Designing an antibody Fv against a Romboutsia OmpA-like domain-containing protein

The target is an OmpA-like domain-containing protein from Romboutsia: MGKIINQSIASDSYIRIEGHTDSVPMKGYFYKSNWDLSVMRASNVAQILINQAGIKGDKVSATGYGEFRPKADNSTDKGKSLNRRVDILIMNSKFNEVENNKK

The starting Fv has a heavy chain (HC) and a light chain (LC), each numbered sequentially: VH: EVQLVESGGGLVQPGGSLRLSCAASGFTSDIGWMHWVRQAPGKGLEWVASIDLDDGDTYYADSVKGRFTISADTSKNTAYLQMNSLRAEDTAVYYCARNSYFTGMYWGQGTLVTVSS VL: DIQMTQSPSSLSASVGDRVTITCRASQRTSLDDQLAWYQQKPGKAPKLLIYSVSILQSGVPSRFSGSRSGTDFTLTISSLQPEDFATYYCQQGGSGGTSTFGQGTKVEIK

Modelled complex:
Amino acid sequence: MGKIINQSIASDSYIRIEGHTDSVPMKGYFYKSNWDLSVMRASNVAQILINQAGIKGDKVSATGYGEFRPKADNSTDKGKSLNRRVDILIMNSKFNEVENNKK
Amino acid sequence: EVQLVESGGGLVQPGGSLRLSCAASGFTSDIGWMHWVRQAPGKGLEWVASIDLDDGDTYYADSVKGRFTISADTSKNTAYLQMNSLRAEDTAVYYCARNSYFTGMYWGQGTLVTVSS
Amino acid sequence: DIQMTQSPSSLSASVGDRVTITCRASQRTSLDDQLAWYQQKPGKAPKLLIYSVSILQSGVPSRFSGSRSGTDFTLTISSLQPEDFATYYCQQGGSGGTSTFGQGTKVEIK
């Protein structure tokens, strides 16, 4: 998967990894909040892409959105399952120039 | 260095009470969870109770609800397990464990509780 | 309540073998990413190997790995070493604050 992504990406493109949760309040031992869980999901995917697929670390960013960017209805079990996800976005160099140059 | 030391185990008759203590040291954060996990002789691990150190919420296995109470004194870095109405099936090594968020779990060495006539 | 069914209950293996232990959750939950794996040797406290399904605890050898497929969680030891003969437990960590361990898998020398 990551090797195919790496071969398909232009050398100046960037990857944004976006973590998400459903709306169930967090009461787990290893993460304090849905914010933390969403960031950790994104971080885990980023580390796999860098370490196992050879994607350059300076081409990757990882972001969590907690529960606040659902793509499906959180009132159903199926919707919650769809919201528990990581999205991988391939971004063009124009967006990455804005992200990298904050001044 | 992180360290957890349990104390308070011993021999007690059915229907009796014991209070276990778990003294923690070397933790740099006051938040996370404290846990009690037991292991009967020759058996697997059984979760007993947990306390969320951030808000004080407590959680219990069905087998101990109404008989056991977990508590913590963060000023002393110590957790407690008050065990009442003890039964023979409560005989086990009792471990305390603690985790901080994002850093995994640390365990004490255990204290033996024997419930026998 | 989430039940964790661990298989096999025991296995025999030789040094160098690839060993796979499976833990099945009775249902999906919003918090099933909180799964942990522990190693325990006789007379000793458990030792955390992996938390959050696949994150290796500091100091744990890289021959240990964790993965999931649906409600099935897997601990893999890629090349068994003499120090790996032990009992292994999965733990569902903090589904609504409560927790459950699997019943354990004893890994013995063949």
């Amino acid at each position: 998967m990551g090797k195919i992504i790496n071969q398909s990406i232009a050398s100046d493109s960037y990857i944004r990894i976006e973590g998400h949760t459903d709306s169930v309040p967090m009461k787990g031992y290893f993460y304090k909040s849905n914010w933390d869980l969403s960031v950790m999901r994104a971080s885990n995917v980023a580390q796999i892409l860098i370490n196992q697929a050879g994607i350059k670390g300076d081409k990757v960013s990882a972001t969590g959105y907690g529960e606040f960017r659902p793509k499906a209805d959180n009132s159903t079990d199926k919707g919650k399952s769809l919201n528990r996800r990581v999205d991988i976005l391939i971004m063009n160099s124009k967006f990455n120039e804005v992200e990298n140059n904050k001044k | 260095e992180v360290q957890l030391v349990e104390s308070g185990g011993g021999l007690v008759q059915p229907g009796g009470s014991l209070r276990l203590s778990c003294a923690a040291s070397g933790f740099t954060s006051d938040i996370g969870w404290m846990h009690w996990v037991r292991q009967a002789p020759g058996k697997g691990l059984e979760w007993v109770a947990s306390i969320d150190l951030d808000d004080g919420d407590t959680y219990y296995a069905d087998s101990v609800k109404g008989r056991f109470t977990i508590s913590a004194d963060t000023s002393k870095n110590t957790a407690y397990l008050q065990m009442n109405s003890l039964r023979a099936e409560d005989t086990a090594v009792y471990y305390c464990a603690r985790n901080s968020y994002f850093t995994g779990m640390y365990w004490g060495q255990g204290t033996l509780v024997t419930v026998s006539s | 309540d989430i039940q964790m069914t661990q298989s096999p209950s025991s296995l025999s293996a030789s040094v160098g073998d690839r060993v796979t232990i499976t833990c099945r959750a009775s249902q999906r939950t919003s918090l099933d990413d909180q799964l942990a794996w522990y190693q325990q040797k006789p007379g000793k406290a458990p030792k955390l190997l992996i938390y959050s399904v696949s994150i290796l605890q500091s100091g744990v050898p890289s021959r240990f790995s964790g993965s999931r497929s649906g409600t099935d969680f897997t601990l893999t030891i890629s090349s068994l070493q003499p120090e790996d003969f032990a009992t292994y437990y999965c733990q569902q960590g903090g589904s609504g604050g409560t927790s459950t361990f699997g019943q354990g898998t004893k890994v013995e020398i063949k």

All structures and binding effects here are computed rather than measured, and may be mistaken.

Round 1. HC Y101 lies against target Y29, F30, Y31 and K32. What does the substitution HC Y101R do?

Prediction: It is harmful, and the starting design remains the running best. The model finds no reliable binding arrangement. A flexible cation probably suits this aromatic stretch and its lysine less well than a ring does.

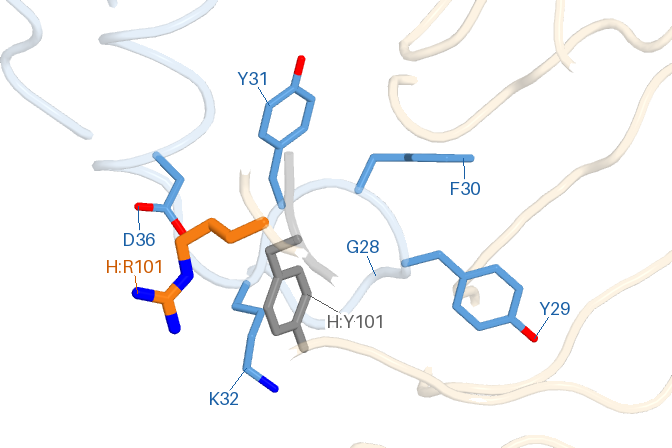
HC Y101R beside target Y29 to K32, with the old side chain gray, the new one orange and target residues blue. Throughout, dashed lines are the polar contacts of just the one model drawn; some don't hold up in repeat predictions, and the text doesn't count them.

Round 2. How does the uncharged HC Y101Q fare against the same four target residues?

Prediction: It also underperforms in silico, with no dependable placement. Charge alone therefore seems an incomplete explanation, and the missing ring may matter.

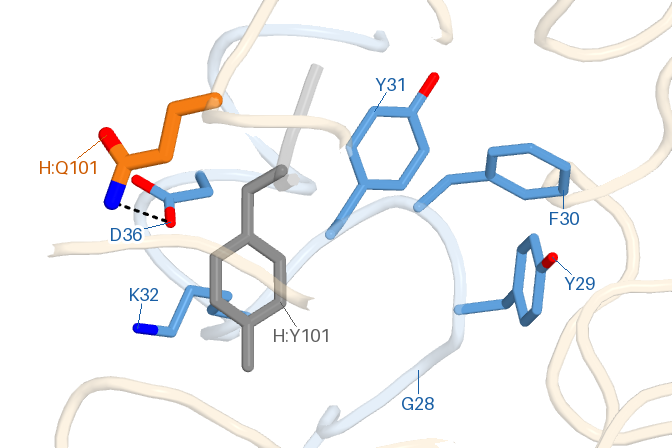
HC Y101Q beside target Y29 to K32.

Round 3. Besides HC Y101 on that loop, LC R28 sits near the like-charged target R84, and LC I55 rests on target N44. What about HC Y101L, LC R28Q and LC I55E together?

Prediction: The calculation disfavors the set and leaves its contacts uncertain. Losing the tyrosine is a plausible cause, but the three effects cannot be separated.

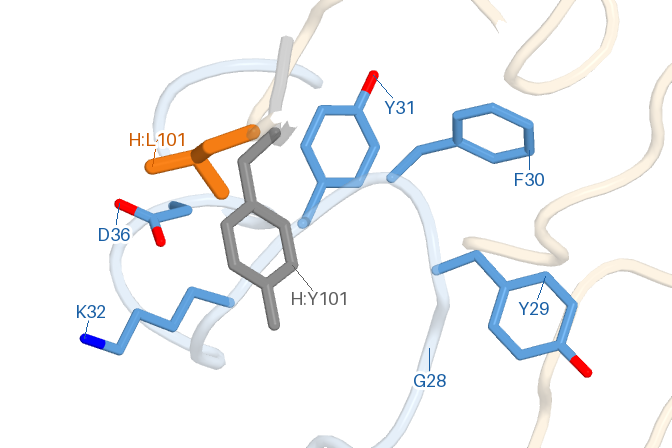
HC Y101L, overlaid on the earlier pose, with target Y29 to K32.

Round 4. HC I31 only grazes target K32. What follows from HC I31V?

Prediction: It is harmless but no improvement, and is not kept. Valine makes no lasting contact, suggesting a peripheral position, although the HC D54 salt bridge to target K32 and LC Q34 packing on target F30 both disappear.

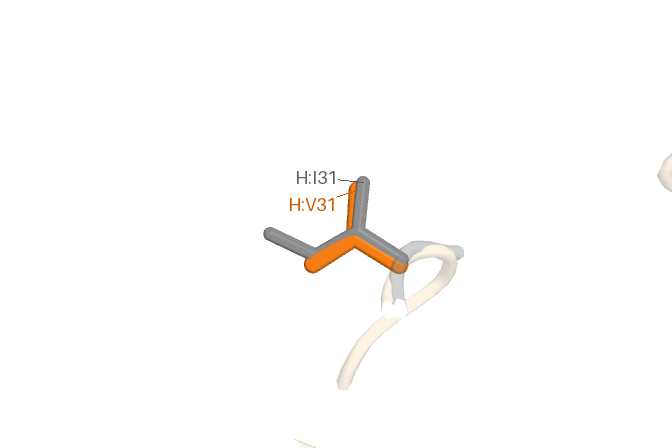
HC I31V, with no target residue near enough to draw.

Round 5. LC S30 hydrogen-bonds to target D22 and touches V24, LC L31 contacts target M26, and LC T98 brushes target Y29. How do LC S30R, L31V and T98K fare?

Prediction: The variant is about as likely to bind, by the model, and the running best stays. Arginine forms a salt bridge with target D22, hydrogen-bonds to target N34 and the V24 backbone, and lies against target V24 and M26. Valine loses its hold on the target, while lysine barely reaches it. Gains and losses may cancel.

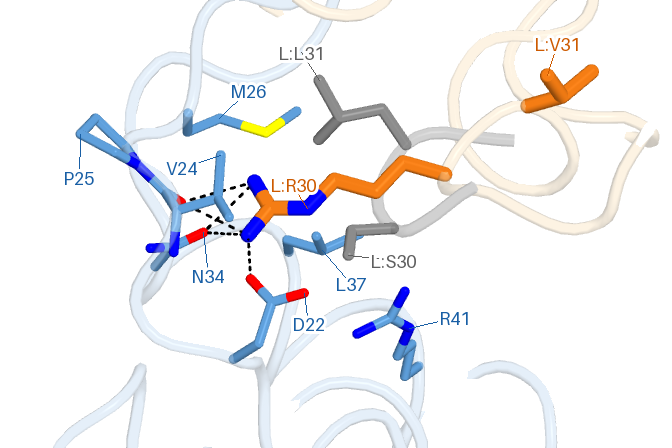
LC S30R and L31V with target D22, V24, M26 and N34.

Round 6. LC Q34 contacts target M26, G28 and F30 and hydrogen-bonds to the backbone of target Y29 and F30. What does LC Q34E change?

Prediction: The calculation favors it, and it becomes the running best. Glutamate keeps those contacts, adds packing against target Y29 and Y31, and bonds to the target Y31 backbone too. Its two acceptor oxygens probably suit the loop's backbone NH groups.

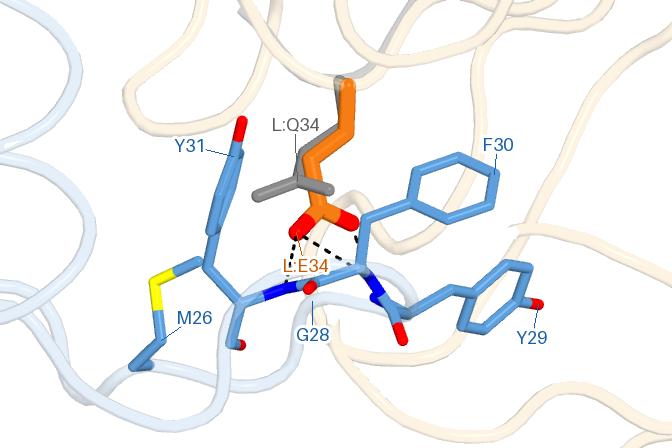
LC Q34E with target M26 and G28 to Y31.

Round 7. HC H35 rests against target Y29, which LC Q91 skims, and HC D52 forms a salt bridge with target K27. What comes of HC H35W, HC D52E and LC Q91V?

Prediction: They diminish modelled binding and are dropped. Each position keeps its contact, but HC S50 and Y101 lose theirs with target Y29, and HC Y59 stops packing against target K27. The larger side chains may displace their neighbors.

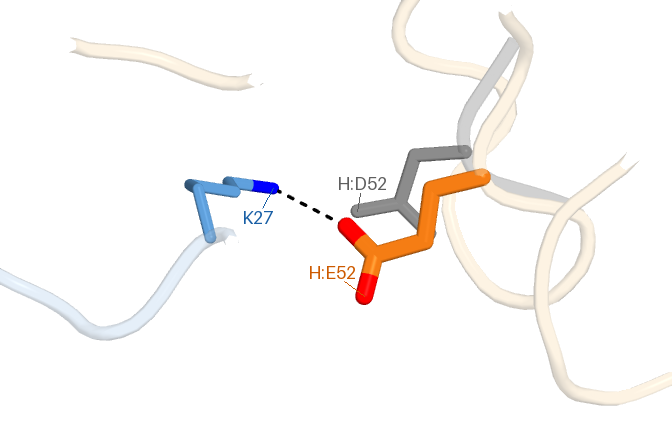
HC D52E with target K27.

Round 8. HC S50 hydrogen-bonds to target Y29, LC D33 touches target L37 and pairs with R41, and LC Y51 leans on target F30. What about HC S50T, LC D33T and LC Y51F?

Prediction: The combination underperforms in silico and cannot be placed with confidence. Removing the charge that pairs with target R41 may contribute, though that substitution is not tested alone.

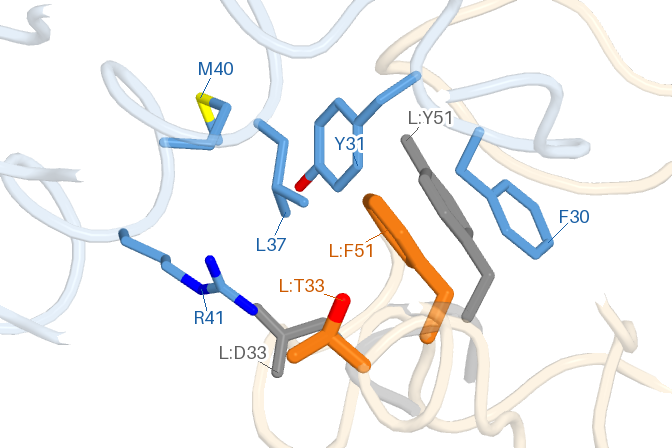
LC D33T and Y51F with target F30, L37 and R41.

Round 9. LC E34 holds the backbone of target Y29 to Y31, while LC G93 and T98 scarcely reach target Y29. How do LC E34L, G93P and T98G perform?

Prediction: This variant is far less likely to bind, by the model, and has no trustworthy pose. Leucine cannot make glutamate's hydrogen bonds, and proline and glycine could also reshape the third LC loop.

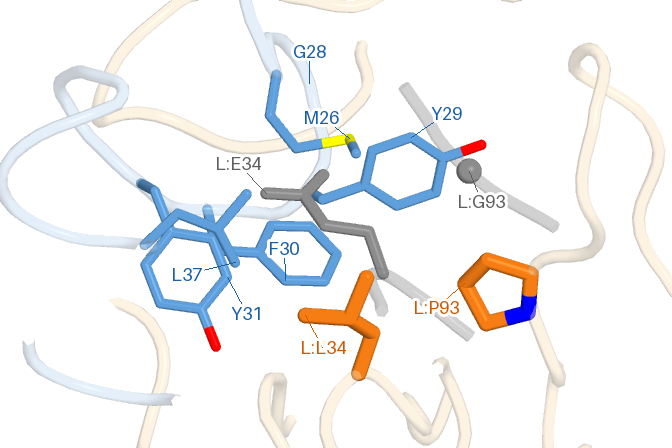
LC E34L and G93P with target M26 and G28 to Y31.

Round 10. HC W33 covers target K27 to Y29 and bonds to the G28 backbone, HC H35 touches target Y29, and LC E34 grips the same loop. What happens with HC W33N, HC H35I and LC E34Y?

Prediction: The set is strongly disfavored, and no convincing complex emerges. It probably removes too much ring packing and backbone recognition at once.

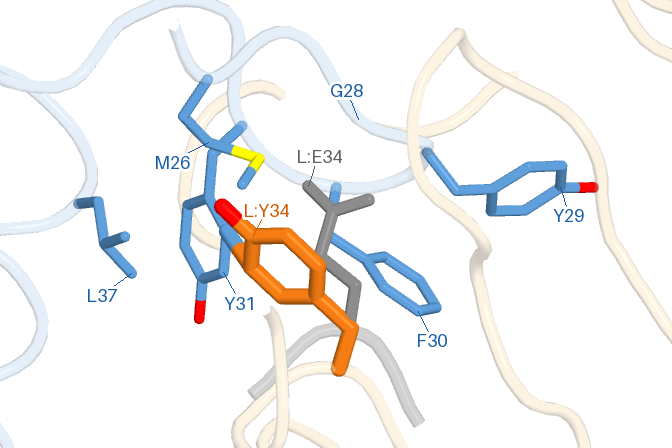
LC E34Y with target M26 and G28 to Y31.

Round 11. HC N99 touches target Y29 and hydrogen-bonds to its backbone. What does the similarly sized HC N99L do?

Prediction: It is very harmful, leaving the binding geometry unresolved. Leucine's side chain cannot hydrogen-bond, which suggests that this polar contact is important.

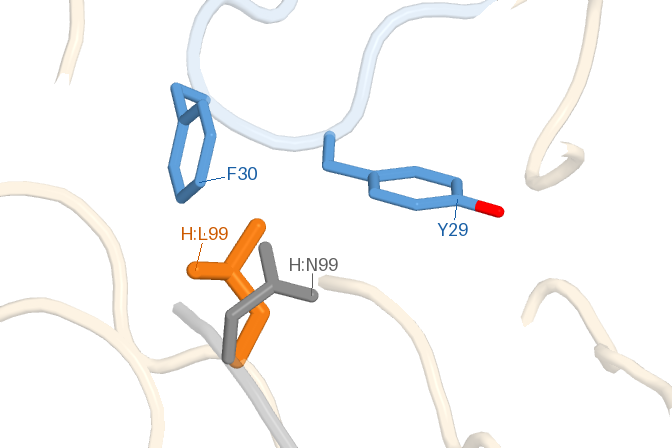
HC N99L, overlaid on the earlier pose, with target Y29 and F30.

Round 12. LC L31 contacts only target M26. How does LC L31Y compare?

Prediction: It boosts modelled binding and joins LC Q34E in the running best. Tyrosine spreads over target V24, M26 and K27 and bonds to the P25 backbone. The LC T29 backbone gains a bond to target R84, while LC E34 stops packing against target Y31. A broad ring with a polar tip seems to engage more of the loop.

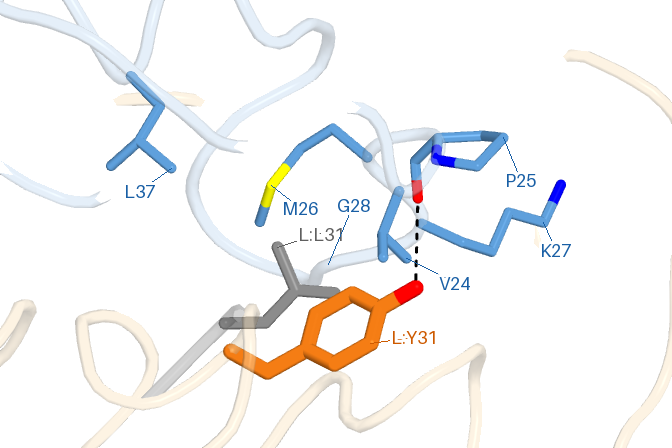
LC L31Y with target V24 to G28.

Round 13. HC D52 packs and forms a salt bridge with target K27, LC L35 has no stable target contact, and LC G93 grazes target Y29. What results from HC D52L, LC L35F and LC G93I?

Prediction: The trio outperforms the running best in silico and is carried forward. Leucine still lies against target K27, phenylalanine brushes target F30, and isoleucine settles against target Y29, as does HC M105. Target K27 gains hydrogen bonds from HC Y59 and, at its backbone, LC Y31, but loses packing from HC W33 and Y59. LC Y31 also leaves target V24. Better burial of target Y29 may help, though no single substitution can be credited.

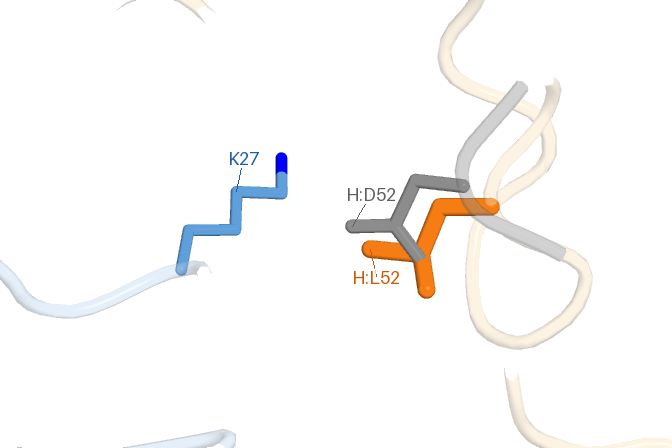
HC D52L with target K27.

Round 14. LC S30 still bonds to target D22 and touches V24. What is the effect of LC S30M?

Prediction: Modelled binding diminishes sharply. Methionine keeps the target V24 contact but not the D22 bond, and LC Y31 loses its bond to target P25. A long nonpolar side chain may fit this polar spot poorly.

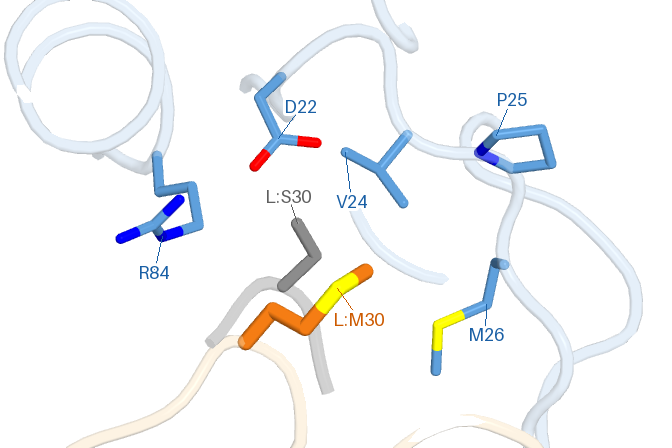
LC S30M with target D22, V24 and P25.

Round 15. What if that serine, beside target D22 and V24, is instead changed by LC S30N?

Prediction: The calculation strongly disfavors this too. Yet asparagine hydrogen-bonds to target D22, N34 and the V24 backbone, so the contacts do not readily explain the result.

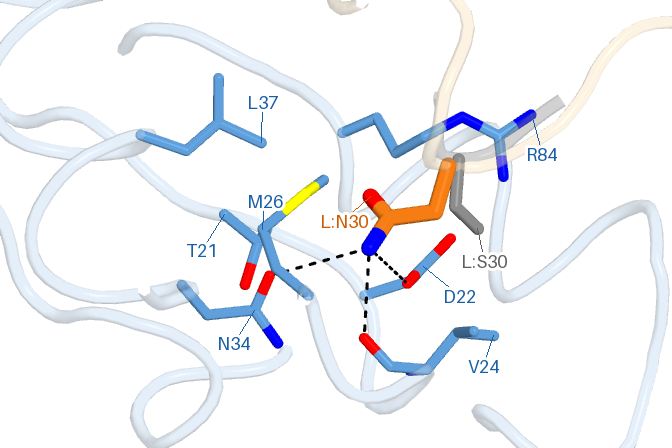
LC S30N with target D22, V24 and N34.

Round 16. HC Y101 now rests on target Y31 and K32. How does HC Y101R behave in this setting?

Prediction: It underperforms by a wide margin in silico. Arginine touches only target K32. HC F102 loses target Y31 and D36, and HC M105 loses target Y29, although HC W47 and LC G97 gain bonds to that residue. The tyrosine may brace the third HC loop.

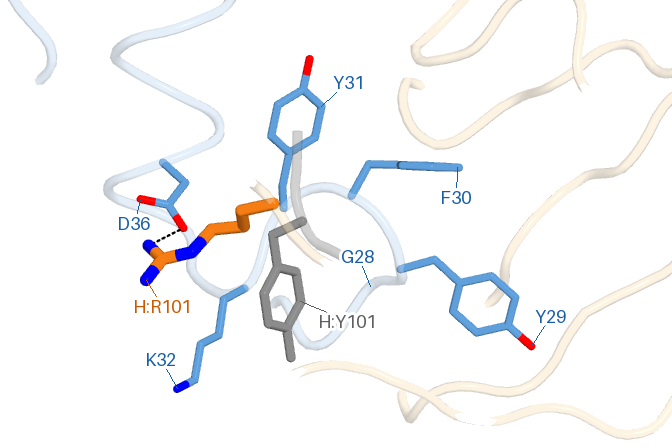
HC Y101R with target Y31, K32 and D36.

Round 17. HC T103 makes no consistent target contact. What does HC T103R bring?

Prediction: It is harmless, with about the same result, and is not adopted. Arginine only skims target F30, so it probably points mostly into solvent.

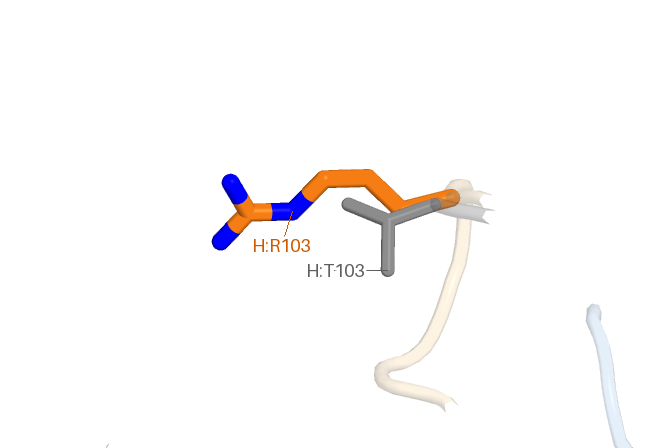
HC T103R, with no target residue near enough to draw.

Round 18. HC S100 likewise lacks a steady target contact. What about HC S100D?

Prediction: It makes binding much less likely, by the model. Aspartate stays off the target, but HC F102 loses target Y31 and D36, and LC Y31 loses its bond to target K27. New contacts elsewhere, such as LC I55 with target M40, apparently do not compensate. The charge may shift the third HC loop.

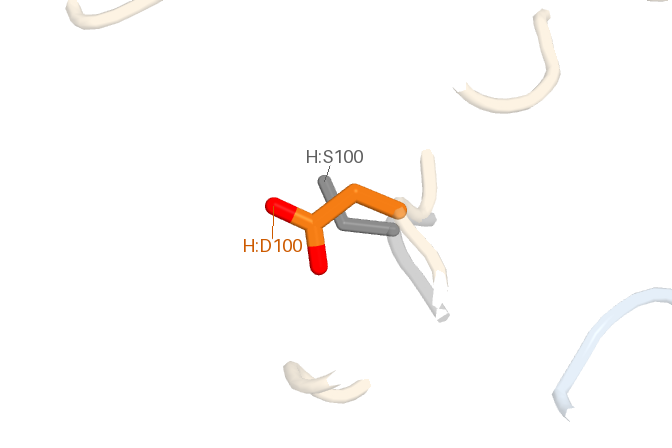
HC S100D, with no target residue near enough to draw.

The overall best is the round 13 design, carrying HC D52L and LC L31Y, Q34E, L35F and G93I. It far outperforms the start in silico, with moderate confidence in its predicted interface.

Its sequence is: VH: EVQLVESGGGLVQPGGSLRLSCAASGFTSDIGWMHWVRQAPGKGLEWVASILLDDGDTYYADSVKGRFTISADTSKNTAYLQMNSLRAEDTAVYYCARNSYFTGMYWGQGTLVTVSS VL: DIQMTQSPSSLSASVGDRVTITCRASQRTSYDDEFAWYQQKPGKAPKLLIYSVSILQSGVPSRFSGSRSGTDFTLTISSLQPEDFATYYCQQIGSGGTSTFGQGTKVEIK

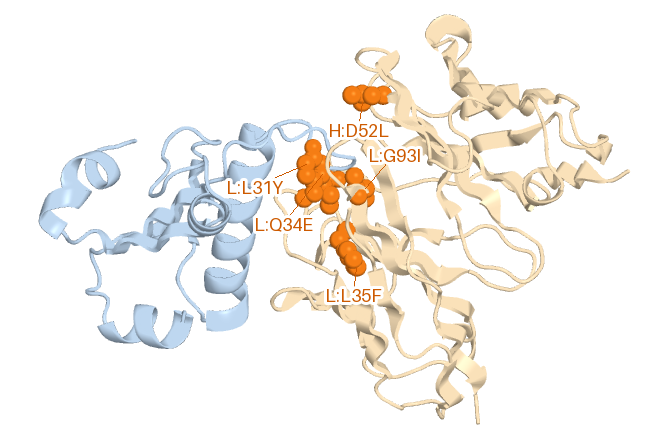
The whole final complex, with the target pale blue, the binder pale orange and side chains that differ from the start as orange spheres.

The predictions favor a binder that grips the target loop from V24 to K32 by both backbone and side chains. For the backbone, they favor glutamate at LC 34, asparagine at HC 99 and tyrosine at LC 31. Around the target's aromatic Y29 to Y31, they favor tyrosine at HC 101, alongside packing from HC W33, HC F102, LC Y51 and LC I93. The favored design also keeps HC D55 and D57 by target K27 and LC D33 by target R41, while HC 52 can be hydrophobic.

The calculations argue against replacing HC Y101, putting nonpolar residues where side chains bond to the target backbone, or placing aspartate at HC 100. At LC 30 they favor serine over methionine or asparagine, with arginine tolerated in the one combination tried.